# Replacements in a minibinder against a Knr4/Smi1-like protein

The target was a Knr4/Smi1-like domain-containing protein from Bacillota, possibly a single domain of it.

Target sequence: MRTVYEKYMASPIDKGLFCLEHGDITVPYFCYPVNAEPIGFEGCILYCFLPEYGEMVFACNPESCAGQNVYPLAANFGDFIRLILACGTANPVEQIVWMDKRKFEEHMASEEKILTDKQKAAVQQLQRELGLLPMENPFEYVKAIQKGFDGSKIRYSDEYFEVTGREKPS

Starting binder, 73 residues: SKWRQEQLAENIAESVREEASNPEEWEEQIERLRKMLAGIEVDLNLRIEGDKLIVEIRAEGSPEINRFIHDLN

Here is the predicted structure of the unmutated complex.
């Protein structure tokens, strides 16, 4: 089931070009689930698997503050790659969560989201190596993942509850 | 980036509005948010002036400070 992830990990491509810097969780932010399996980092944002949710890909972002800190982006890693192929990096994929369609389209057209030549080449190489096609409707895909999601199995740390003031589940 | 900073400032303001309805509670929420956001890759300064939240952000390595102002009422 994670064959695409294994191929991705074996690739020599610099994963930082996709906003998925390699690393381990050494000093977790308050919202990182205790059993998260890291895929990569974009600054304080962790992209990960959660064992309780099988193949789903999540983002964990302390900067979303009290609202929603842990949210799914894709049903599996293959779909996550297809989102990256469509959007260029993990960055705009995660941003879909916070935007309506018009704002997302304006954001994607902005000068800041224009890929460098290295990033464009990395996307093309990733597509060739994994044999996957860009997601046709990335905005709608991520919104659909959000709409049906049940976060009750997320295993937050003691720090999460201390900082947010939320009641630990029984 | 400036888009990420603007989003962060909006998230902070929304969190304060959702969790607090008076100046004492606003100050409590700002202190909670300072703790929650400790160690992120920006210099973050939060303060209240009247009924406005002032959010100042400097990205690591940037000389520029961006200021975002949000009404709390």
């Amino acid at each position: 089931m994670r064959t695409v992830y294994e191929k991705y990990m074996a690739s020599p491509i610099d994963k930082g070009l996709f906003c998925l810097e390699h690393g381990d969780i050494t000093v977790p932010y308050f919202c990182y689930p205790v059993n998260a399996e890291p895929i990569g980092f974009e600054g304080c944002i962790l992209y990960c698997f959660l064992p309780e949710y099988g193949e789903m890909v999540f983002a964990c972002n302390p900067e979303s503050c009290a609202g929603q800190n842990v949210y799914p982006l894709a049903a599996n890693f293959g779909d996550f790659i297809r989102l990256i192929l469509a959007c260029g990096t993990a960055n705009p994929v995660e941003q879909i969560v916070w935007m309506d369609k018009r704002k997302f389209e304006e954001h994607m057209a902005s000068e800041e989201k224009i890929l460098t030549d290295k990033q464009k080449a990395a996307v093309q190489q990733l597509q060739r190596e994994l044999g996957l096609l860009p997601m046709e409707n990335p905005f709608e895909y991520v919104k659909a993942i959000q709409k049906g999601f049940d976060g009750s199995k997320i295993r937050y740390s003691d720090e999460y509850f201390e900082v947010t003031g939320r009641e630990k589940p029984s | 980036s400036k888009w990420r900073q603007e989003q962060l400032a909006e998230n902070i303001a929304e969190s304060v509005r959702e969790e607090a309805s008076n100046p004492e509670e606003w100050e409590e929420q700002i202190e909670r948010l300072r703790k929650m956001l400790a160690g992120i890759e920006v210099d973050l300064n939060l303060r209240i002036e009247g009924d406005k939240l002032i959010v100042e952000i400097r990205a690591e390595g940037s000389p520029e400070i961006n200021r975002f102002i949000h009404d709390l009422n």

The site centred on the target's P62 to A66 stretch, along with aromatic Y29 and F30, a helix bearing V163, and a region around W98 and H107. The binder met it with two helices and the loop after the second. All structures here were computed, and every effect on binding was judged from a model's assessment of the predicted interface, not measured.

## R32W+G39T

R32W+G39T was predicted to bind about as tightly as the starting design. In the binder's second helix, R32 had only grazed target V163 and T164, whereas tryptophan lay against T164 and hydrogen-bonded to its backbone. In the binder's loop, threonine lost the backbone hydrogen bond that G39 had made to target Y29. Gain and loss may have cancelled, and neither replacement was kept.

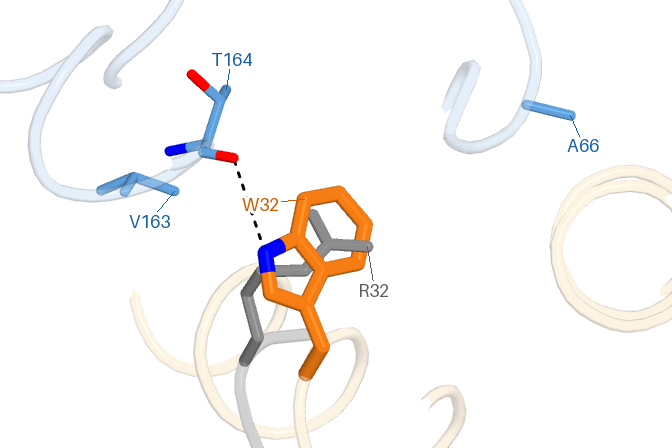
R32W, with the old side chain in gray, the new one in orange, and target A66, V163 and T164 in blue. Dashes in these pictures mark polar contacts in a single prediction; the text follows the consensus of the predictions, so the two can differ.

## I12L

I12L weakened predicted binding relative to the start and was dropped. Binder I12, in the first helix, had made only glancing contact with target C65, yet the leucine mutant could not be placed reliably on the target. Both residues are hydrophobic and equal in size, so side-chain shape may have mattered.

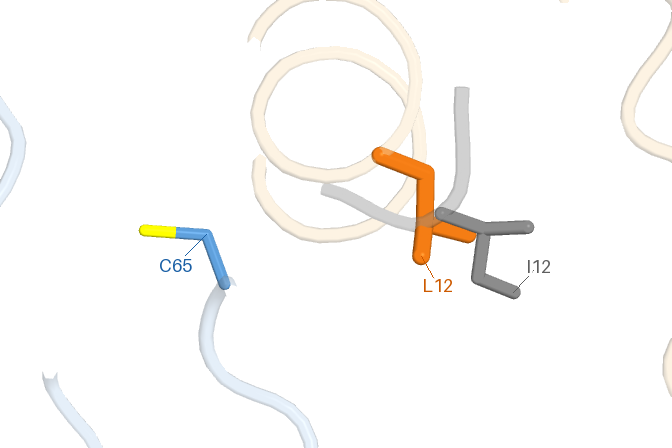
I12L beside target C65.

## I12N

With I12N, the binder was predicted to bind far more weakly than the starting design, which stayed in place. Again no dependable pose emerged. Asparagine gives up both the shape and the hydrophobicity of isoleucine, which may have supported the binder's own packing near target C65.

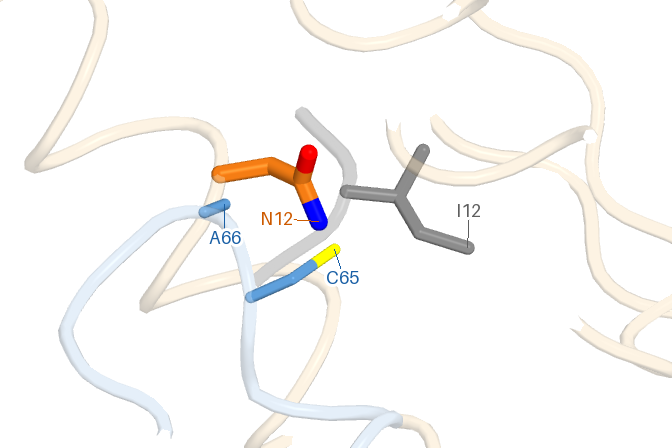
I12N with target C65 and A66.

## W26R

The W26R mutant was predicted to bind far more tightly and became the best design so far. Neither tryptophan nor arginine at this second-helix position made lasting contact with the target. Elsewhere, binder L37 gained contact with target E63, while binder Q7 lost target W98. These shifts did not explain so large a gain.

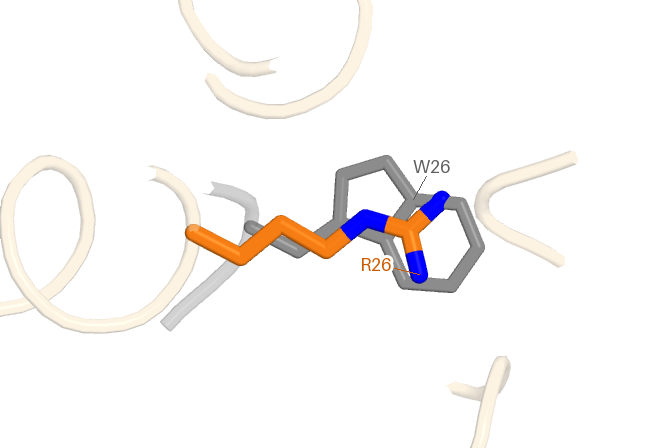
W26R, with no target residue close enough to draw.

## Q29W+K35R

Adding Q29W+K35R to the W26R design tightened predicted binding, and both were carried forward. In the second helix, binder Q29 had just brushed target A66, while tryptophan rested against both A66 and T164. Arginine kept lysine's contact with target V163 and added a salt bridge to target E162. Binder R4 also gained a salt bridge to target E63 and lost one to E94. The broad ring and the longer cationic side chain both plausibly suited this surface, but their effects could not be separated.

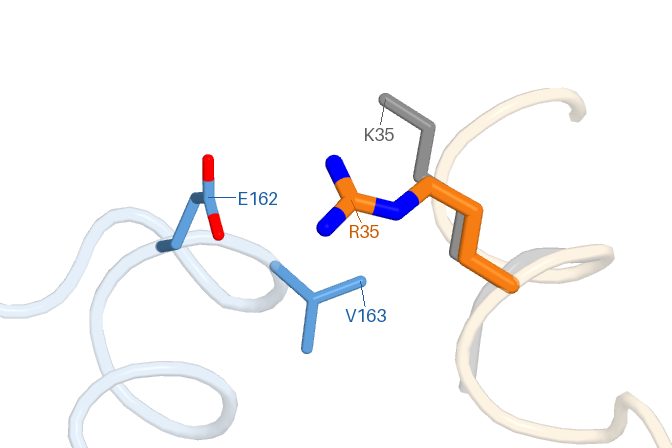
K35R with target E162 and V163.

## V16I

V16I left predicted binding essentially unchanged from the best design so far and was not kept. Neither residue at this first-helix position steadily touched the target, so the extra methyl group apparently had little to offer the interface.

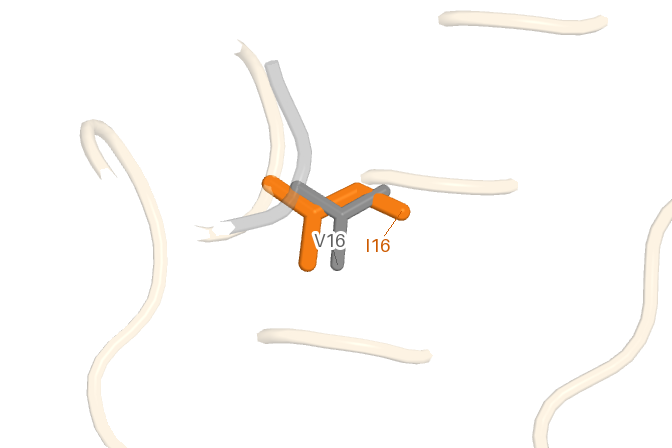
V16I, with no target residue within drawing range.

## L33R

L33R was predicted to bind far more weakly than the best design so far and was discarded. Binder L33, in the second helix, had sat against target C65, and the mutant had no trustworthy pose. A long, charged side chain was probably hard to accommodate at this nonpolar contact.

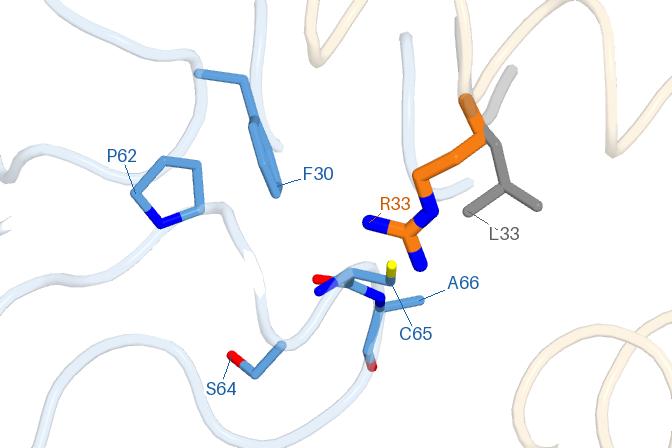
L33R laid onto the earlier design's pose, with target F30, P62, S64, C65 and A66.

## M36L

Predicted binding fell sharply with M36L, so methionine stayed. From the second helix, binder M36 had reached target F30, C65, V163 and T164. Leucine retained only F30 and V163, and binder W29 and R35 lost their contacts with target T164 and V163, respectively. Hydrophobicity alone seemed insufficient: the longer, unbranched methionine could probably span parts of the target that leucine could not.

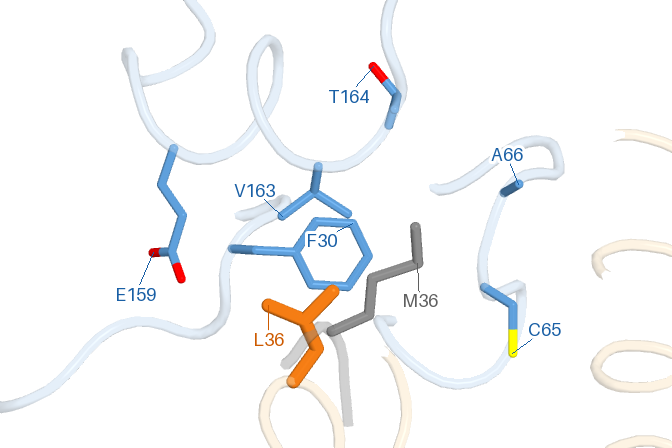
M36L among target F30, C65, A66, E159, V163 and T164.

## S15Y

The S15Y mutant was predicted to bind far more weakly than the best design so far and was set aside. Binder S15, in the first helix, had skimmed target C65 and A66, and tyrosine made fuller contact with both. The added contact did not explain the loss, though the ring may have been too bulky for this space.

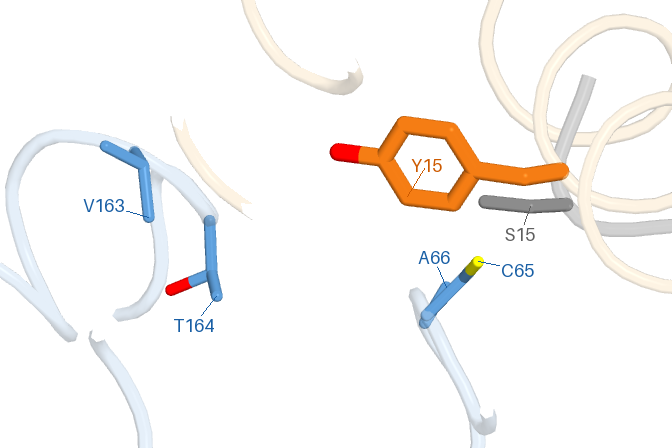
S15Y with target C65, A66, V163 and T164.

## R35V+M36I

R35V+M36I gave much weaker predicted binding than the best design so far, and neither was retained. Valine lost binder R35's salt bridge to target E162 and its contact with V163. At binder position 36, isoleucine held target F30 and V163 but lost C65 and T164, just as leucine had. This fitted a need for methionine's reach, although either replacement could have contributed.

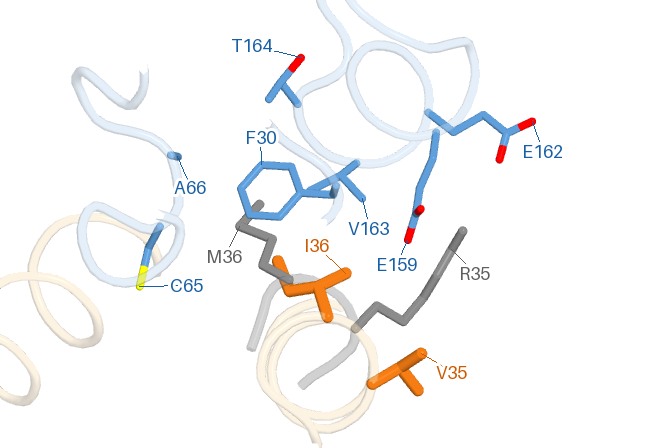
R35V+M36I with target residues including F30, C65, E162, V163 and T164.

## L8E+S15A

For L8E+S15A, binding was predicted to be far weaker, leaving the best design so far unchanged. In the first helix, binder L8 had leaned against target E63, and binder S15 had lain near target C65 and A66. The mutant's placement was too uncertain to assign contacts. Repulsion between the new glutamate and target E63 was a plausible cause, but S15A was never tested alone.

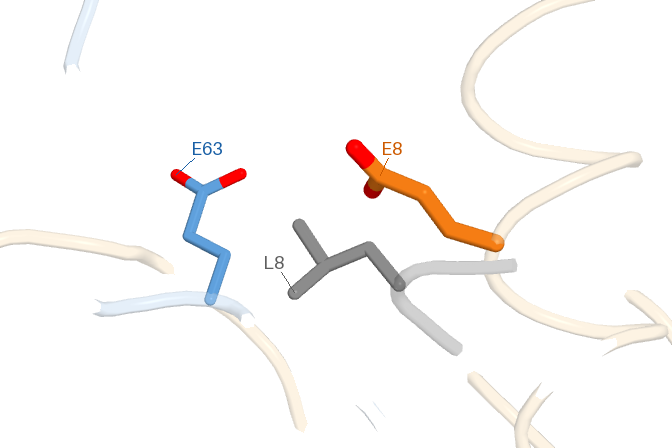
L8E beside target E63.

## I40V

I40V was predicted to bind more weakly than the best design so far and was not adopted. In the binder's loop, valine preserved isoleucine's backbone hydrogen bond to target Y29 and its contacts with target Y29 and C44. The unchanged partners offered no explanation, although the smaller side chain may have filled the space less fully.

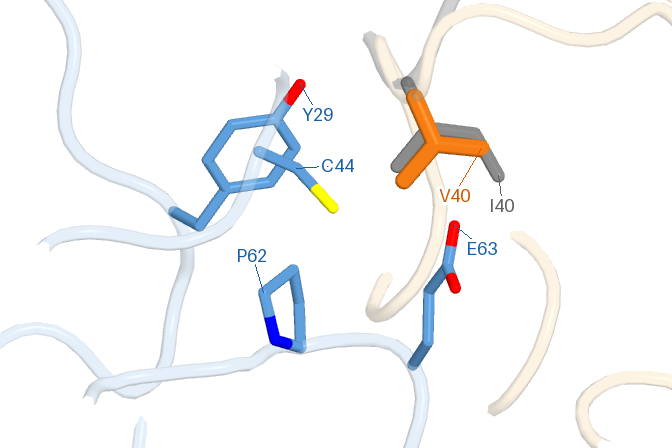
I40V with target Y29, C44, P62 and E63.

## Q5F

With Q5F, the binder was predicted to bind more tightly, making this mutant the best design so far. Neither glutamine nor phenylalanine at this first-helix position had a stable target contact. Binder L37 regained contact with target E63, but that had also happened with S15Y, so the cause remained unclear.

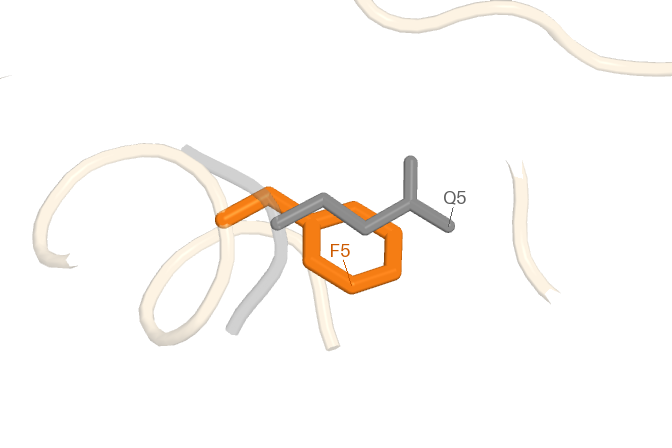
Q5F, with no target residue near enough to show.

## R4K+R35L

Relative to the design carrying Q5F, R4K+R35L weakened predicted binding, and both arginines stayed. Binder R4, in the first helix, had formed a salt bridge with target E63, which lysine scarcely reached. Leucine at binder position 35 kept contact with target V163 but could not pair with E162. Either lost salt bridge might have been responsible.

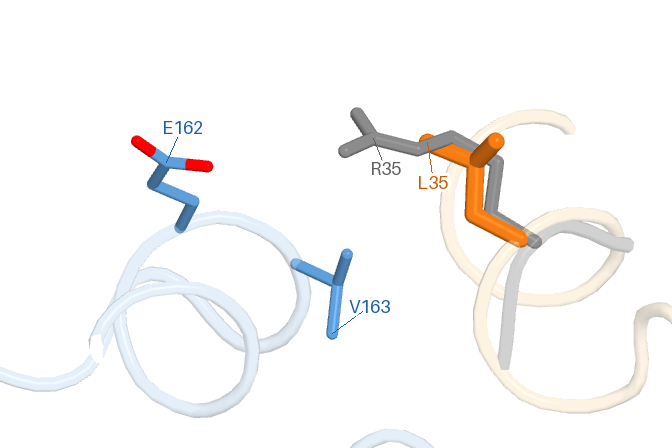
R35L with target E162 and V163.

## D43E

D43E made no appreciable difference to predicted binding against the best design so far and was left out. In the binder's first strand, neither acidic residue consistently contacted the target, which fitted the lack of effect.

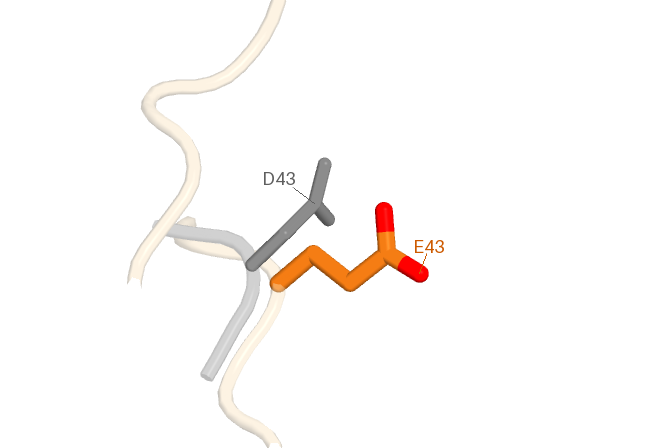
D43E, with no target residue close enough to appear.

## Q5F+W26R+Q29W+K35R

The best design overall carried Q5F+W26R+Q29W+K35R. It was predicted to bind far more tightly than the start, with a confidently modelled interface.

Final sequence: SKWRFEQLAENIAESVREEASNPEEREEWIERLRRMLAGIEVDLNLRIEGDKLIVEIRAEGSPEINRFIHDLN

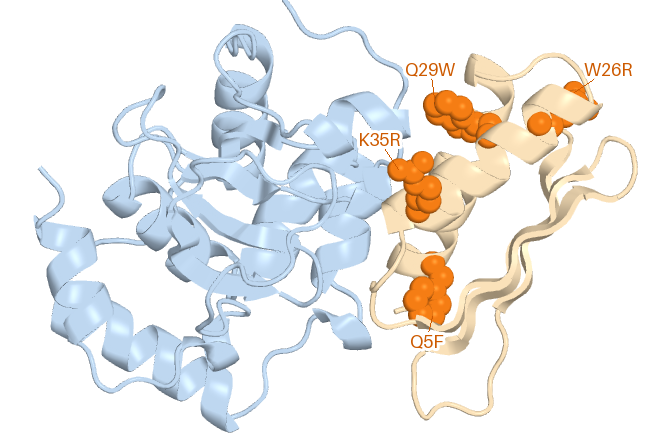
The final complex, with the target in pale blue, the binder in pale orange, and side chains that differ from the start as orange spheres.

The predictions favored a nonpolar centre around target C65, formed by binder L33, M36 and L37, with methionine also reaching target F30, V163 and T164. Beside it, they preferred isoleucine at binder position 40, against target Y29 and C44, and at position 12. In the first helix, binder L8 lay against target E63 and binder N11 hydrogen-bonded to that residue's backbone, while binder W3 met target Q95, W98, M99 and H107. Binder W3, N11 and L37 were never varied.

Around this centre, the predictions favored arginines at binder positions 4 and 35, paired with target E63 and E162, and binder W29 against target A66 and T164, though this evidence came only from double mutants. They also favored binder R26 and F5, despite the absence of steady target contacts. They disfavored charge at binder position 33 and probably an acid at 8, branched substitutes for M36, tyrosine at 15, and shortening I40 to valine.